The target is an SMI1/KNR4 family protein from Tsukamurella spumae.

Target sequence: MPFENDGLVPWTPEQVQEVEEQIGPLPQEYRDFVLAVGTGDFSPRVVPSAGIIVDGFLSPLYVANRGGGFDAWVPAEYVPVVSGSGGALAIKTGTGEVFIANYDRGVDLGLEDDPSEEIMSRFLDSWNLLVDQMGSWDSIYE

Starting minibinder: SREEQRAILKARFQATADRLFAKMKRERNEVEARMEKIPDPKSPAGKALAAEIYYIKRQFRDEVYESVRAYLAQ

All structures are computed, and every change in binding reflects a prediction model's assessment of the interface rather than a measurement.

## Mutant 1: F21I+K57S

With F21I+K57S, predicted affinity is lower than for the starting binder, which remains the running best. In helix 1, I21 keeps the phenylalanine's contact with target P44 but not with D55. In helix 2, serine is too short for the lysine's salt bridge to target D55 and hydrogen bond to S83. Either loss could be responsible.

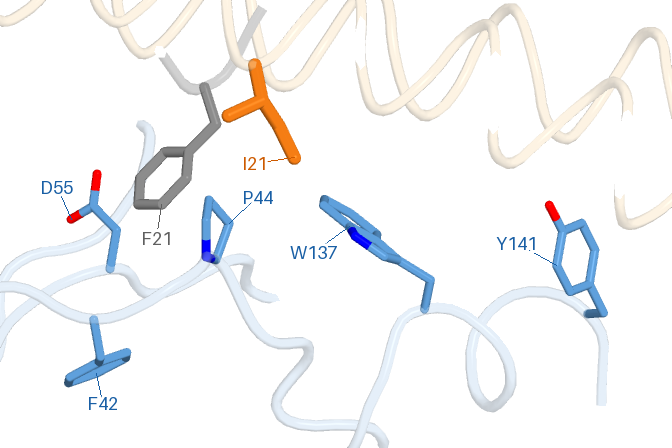
F21I near target P44 and D55, with the old side chain gray, the new one orange and target residues blue. Throughout, dashed lines are the polar contacts of just the one model drawn; the text counts only contacts that most of the models share.

## Mutant 2: R28N+P41Q

R28N+P41Q is predicted to be tolerated, without gain, and is not kept. Position 28 in helix 1 gives up its salt bridge to target D41, but binder K25 forms one instead, which may compensate. In the loop, P41 rests on target G67, whereas glutamine only grazes G68.

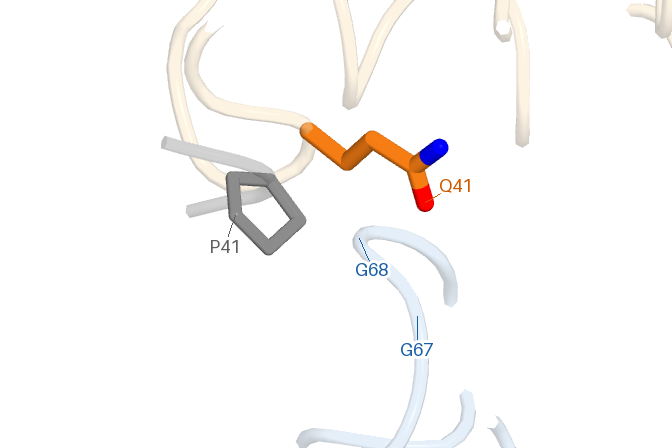
P41Q beside target G67 and G68.

## Mutant 3: D18K+F21M

D18K+F21M underperforms the running best in silico. In helix 1, K18 still lies against target Y141 but lacks the aspartate's hydrogen bond. M21 touches target P44 and Y141 and leaves D55. Mutant 2 sheds that hydrogen bond and the D55 contact without penalty, so these losses alone do not explain the result.

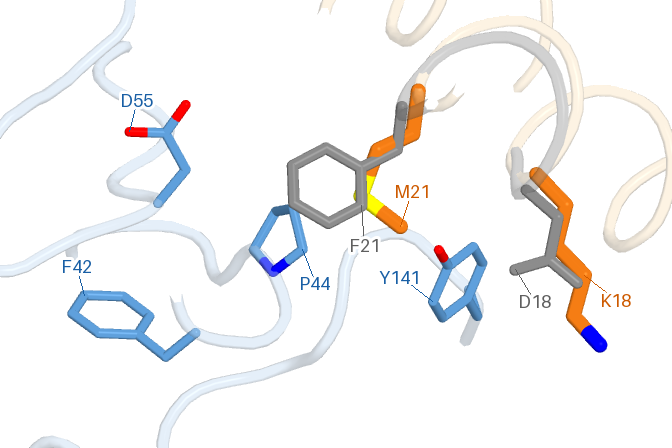
D18K and F21M with target P44, D55 and Y141.

## Mutant 4: F13S+Q14F

Predicted affinity is essentially unchanged by F13S+Q14F, and the running best stands. Serine trades the ring's packing on target Y141 and E142 for hydrogen bonding and contact with Y141. Position 14, previously at the fringe, now sets a ring against target W137 and Y141. Moving the aromatic group along helix 1 may be an even exchange.

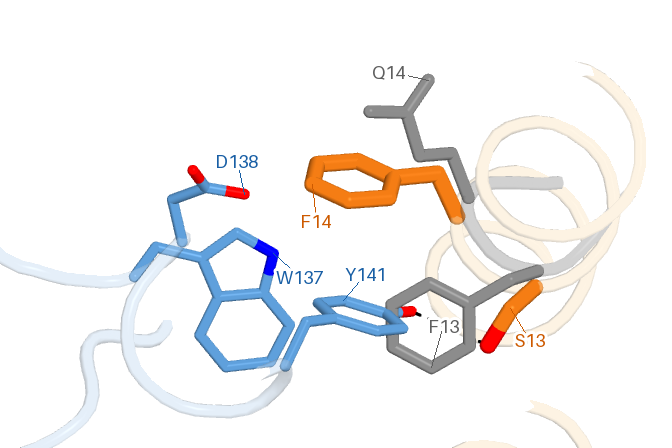
F13S and Q14F near target W137, D138 and Y141, with the old binder laid onto the new pose.

## Mutant 5: Q14H+V68A

Q14H+V68A is predicted to stabilize the complex and becomes the running best. Where glutamine only brushes target Y141, histidine lies against W137 and hydrogen-bonds to D138, suiting a spot that is both aromatic and acidic. In helix 2, A68 meets target I140, while valine has no lasting contact. Binder A17 and D18 also switch from target Y141 to W137. The smaller residue at 68 may let this patch settle differently, though the two contributions cannot be separated.

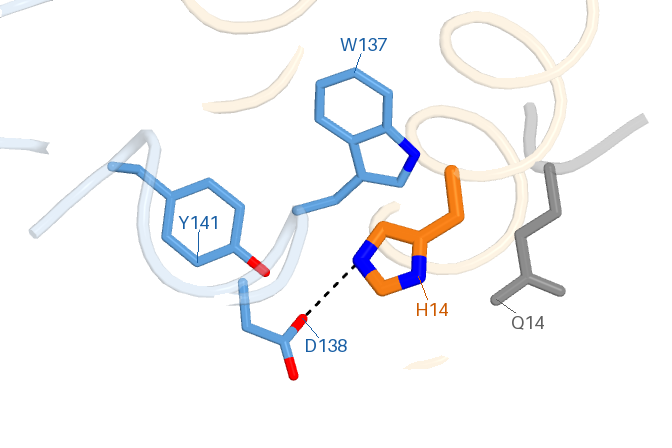
Q14H with target W137, D138 and Y141.

## Mutant 6: N29D+E32K

Predicted affinity is higher again with N29D+E32K, and both substitutions are carried forward into the running best. Neither original helix 1 residue holds a steady contact with the target. K32 now forms a salt bridge with target D41, which binder R28 also engages. D29 puts a like charge near that same aspartate, so the charge reversal at 32 is the likelier source of the gain.

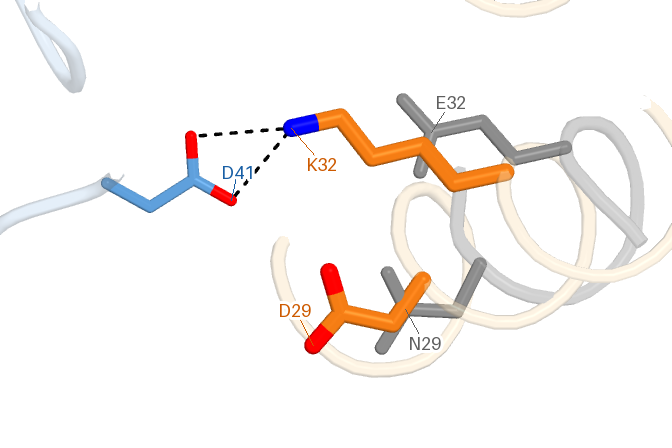
N29D and E32K around target D41.

## Mutant 7: K47Y+R69M

K47Y+R69M, at opposite ends of helix 2, is predicted to be damaging and is dropped. Tyrosine shifts from target G68 to G69 and cannot replace the lysine's salt bridge to D113. M69 merely skims target I140, losing the backbone hydrogen bond with Y141 seen with arginine. Both polar losses may matter.

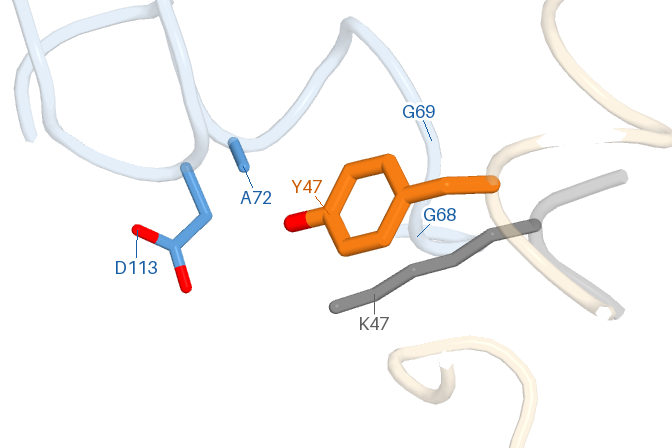
K47Y near target G68, G69 and D113.

## Mutant 8: A17E+F60R

A17E+F60R is predicted to destabilize the complex severely, leaving the running best in place. F60 in helix 2 covers target P44, I53 and W137, while arginine finds no steady partner. In helix 1, glutamate loses the alanine's contact with W137, as does neighboring binder H14. This largely nonpolar surface probably accommodates the new charges poorly.

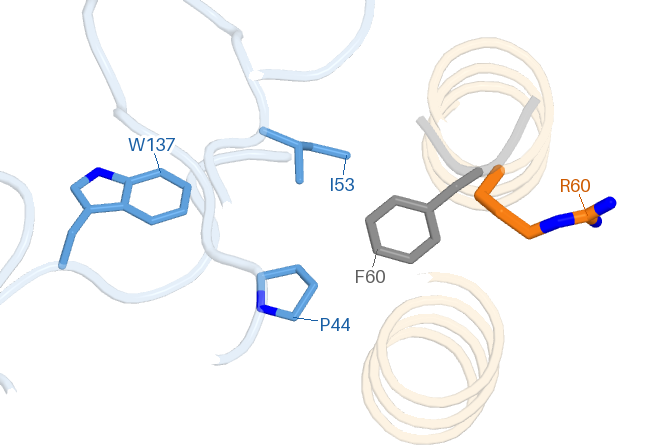
F60R with target P44, I53 and W137.

## Mutant 9: V64F+R69Y

V64F+R69Y, both in helix 2, underperforms in silico and is set aside. F64 adds target V46 and I140 to the valine's partners, I53 and W137, but binder F60 loses W137, which suggests crowding. Y69 makes no lasting contact, and the backbone hydrogen bond with target Y141 disappears. Broader hydrophobic contact does not ensure a better prediction.

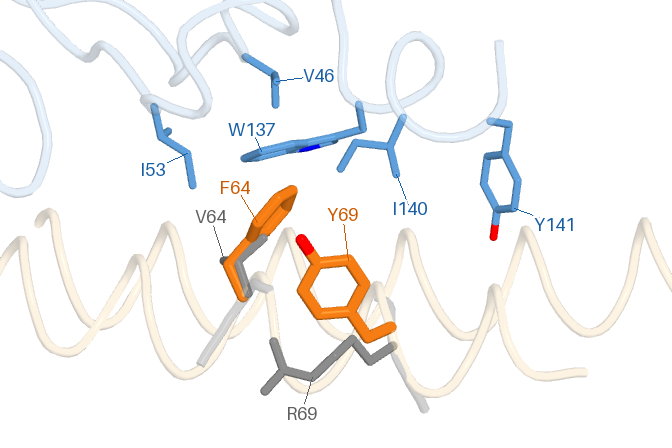
V64F and R69Y among target V46, I53, W137, I140 and Y141.

## Mutant 10: F21R+K42L

Predicted affinity is much lower with F21R+K42L, so neither is kept. R21 stays on target P44 but exchanges S43 for W137, bringing charge to the nonpolar patch. In the loop, leucine touches target N65 but lacks the lysine's hydrogen bond to its backbone and contact with G67. Salt bridges from binder K10 to target D138 and binder K47 to target D113 also vanish, suggesting widespread disruption.

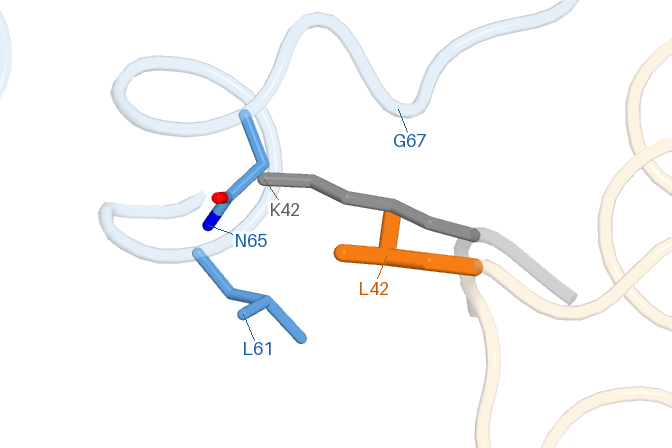
K42L near target N65 and G67, with the old binder laid onto the new pose.

## Mutant 11: R28W+Y65D

R28W+Y65D is predicted to destabilize the complex and is not adopted. Tryptophan lies against target D41 and D55 but cannot form the arginine's salt bridges. In helix 2, Y65 rests on target I53 and I140, whereas aspartate hardly reaches I140. Since mutant 2 tolerates losing R28, albeit in an earlier background, the missing tyrosine may matter more.

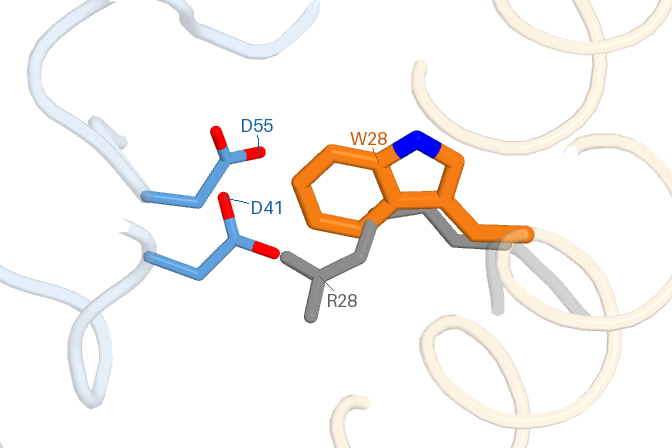
R28W beside target D41 and D55.

## Mutant 12: A17D+F60I

A17D+F60I underperforms the running best by a wide margin in silico. D17 leaves target W137 and hydrogen-bonds to Y141. Although hydrophobic, I60 retains none of the phenylalanine's contacts with target P44, I53 and W137, so the ring's reach may be needed. As in mutant 8, however, an acid at 17 could share the blame.

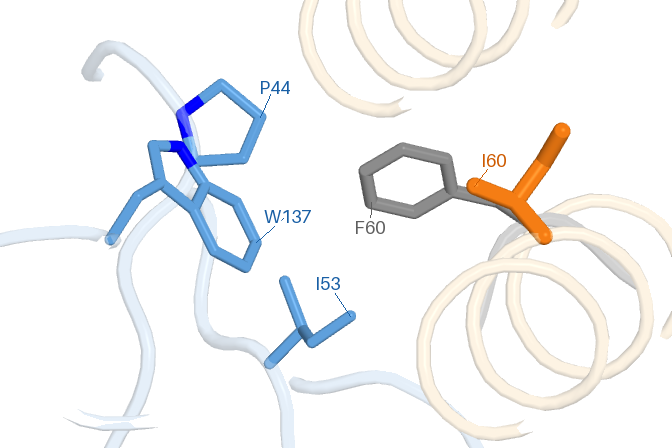
F60I with target P44, I53 and W137.

## Mutant 13: P41S+K57Q

P41S+K57Q lowers predicted affinity, and the running best holds. In the loop, serine skims target G67 and G68 just as proline does. Q57 preserves the hydrogen bond to the target G84 backbone and contact with S85, but loses the D55 salt bridge and S83 hydrogen bond. The missing lysine is the more plausible cause.

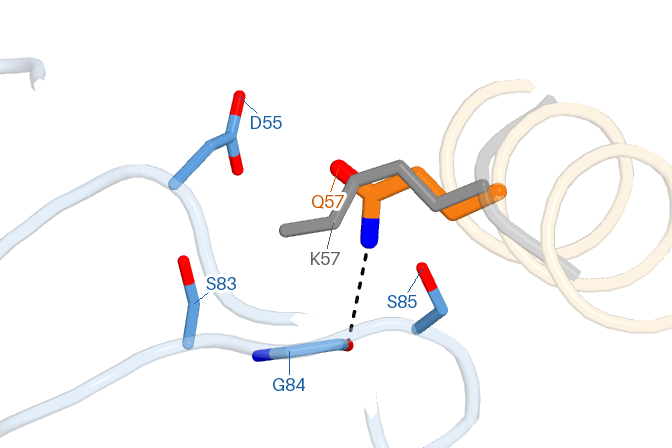
K57Q with target D55, S83, G84 and S85.

## Mutant 14: A17P+A68V

A17P+A68V is predicted to be damaging and goes no further. Proline still touches target W137 but may distort helix 1, and adjacent binder D18 loses its hydrogen bond to W137. Restoring valine at 68 keeps target I140 but separates both this position and binder L72 from target Y141. Alanine may fit better at either site.

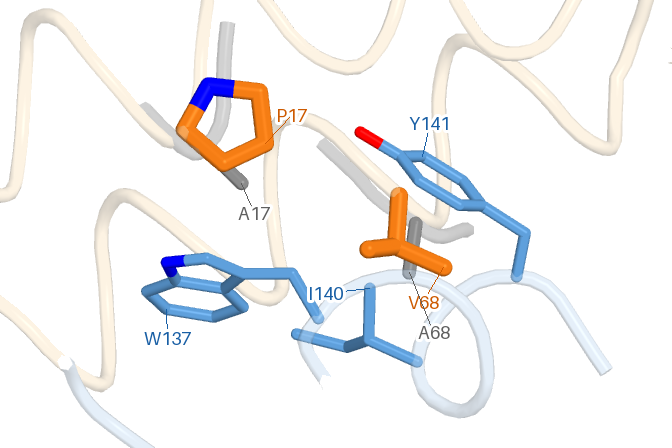
A17P and A68V near target W137, I140 and Y141.

## Mutant 15: A51F+K57Y

Predicted affinity falls with A51F+K57Y, which is also discarded. In helix 2, F51 packs against target F70, which alanine scarcely reaches. Y57 keeps contact with target D55, G84 and S85 and hydrogen-bonds to D55, but the salt bridge and the hydrogen bonds to S83 and G84 are gone. Like serine and glutamine, tyrosine appears unable to replace the positive charge.

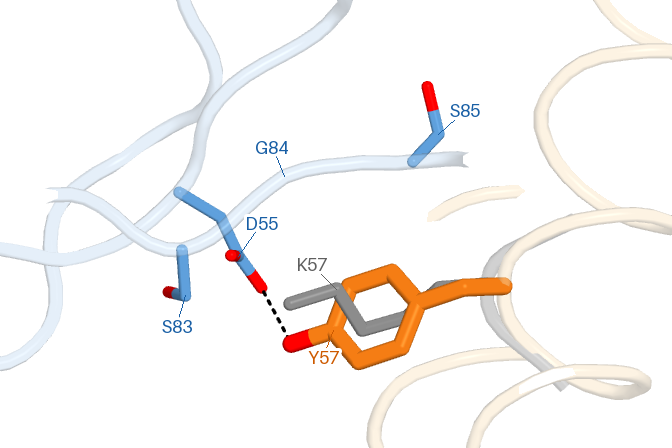
K57Y with target D55, S83, G84 and S85.

## Mutant 16: E36A+A50S

E36A+A50S is predicted to be neutral and is not carried forward. Position 36 in helix 1 has no steady target contact with either side chain. In helix 2, S50 grazes target G68 and G69 much as alanine does, consistent with a peripheral role.

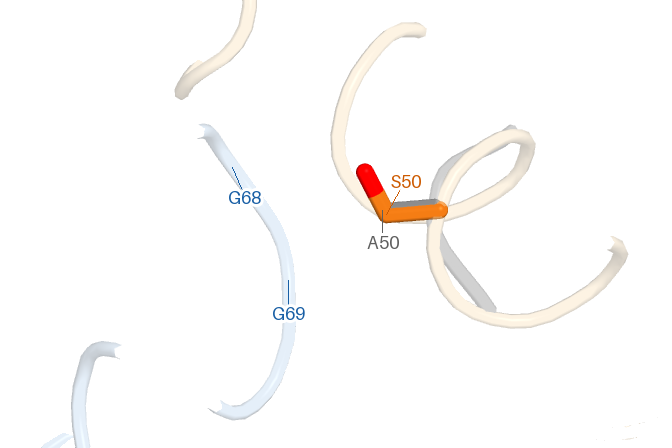
A50S beside target G68 and G69.

## What the predictions favor

The overall best is mutant 6, carrying Q14H+N29D+E32K+V68A. Its predicted affinity is much higher than the starting binder's, and its interface is modelled with confidence.

Final sequence: SREEQRAILKARFHATADRLFAKMKRERDEVKARMEKIPDPKSPAGKALAAEIYYIKRQFRDEVYESARAYLAQ

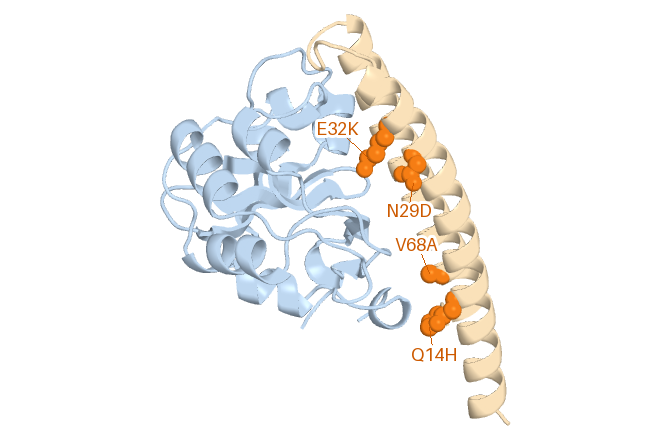
The final complex, with the target pale blue, the binder pale orange and side chains that differ from the start as orange spheres.

Because substitutions come in pairs, preferences at single positions are inferences. The predictions favor nonpolar cover for target P44, I53, W137 and I140: aromatic rings at binder 21, 60 and 65, a compact valine at 64, and alanine at 17 and 68. Histidine at 14 suits the edge of this patch, meeting both target W137 and D138.

The target's acidic residues favor positive partners: binder K57 for D55, K32 and R28 for D41, and K47 for D113. Binder K42 and R69 are also worth keeping for the backbone hydrogen bonds that accompany them. Binder Y54, against target F70, Y103 and V107, and R61, paired with target D104, are central to the modelled interface but untested. Binder positions 36, 41 and 50 appear more permissive.

The predictions argue against acids or proline at 17, extra bulk at 64 or 68, and neutral replacements for K57. The largest predicted losses come from pairs that replace F60 or put arginine at 21, so charge is best kept off the nonpolar patch and placed where the target offers an opposite one.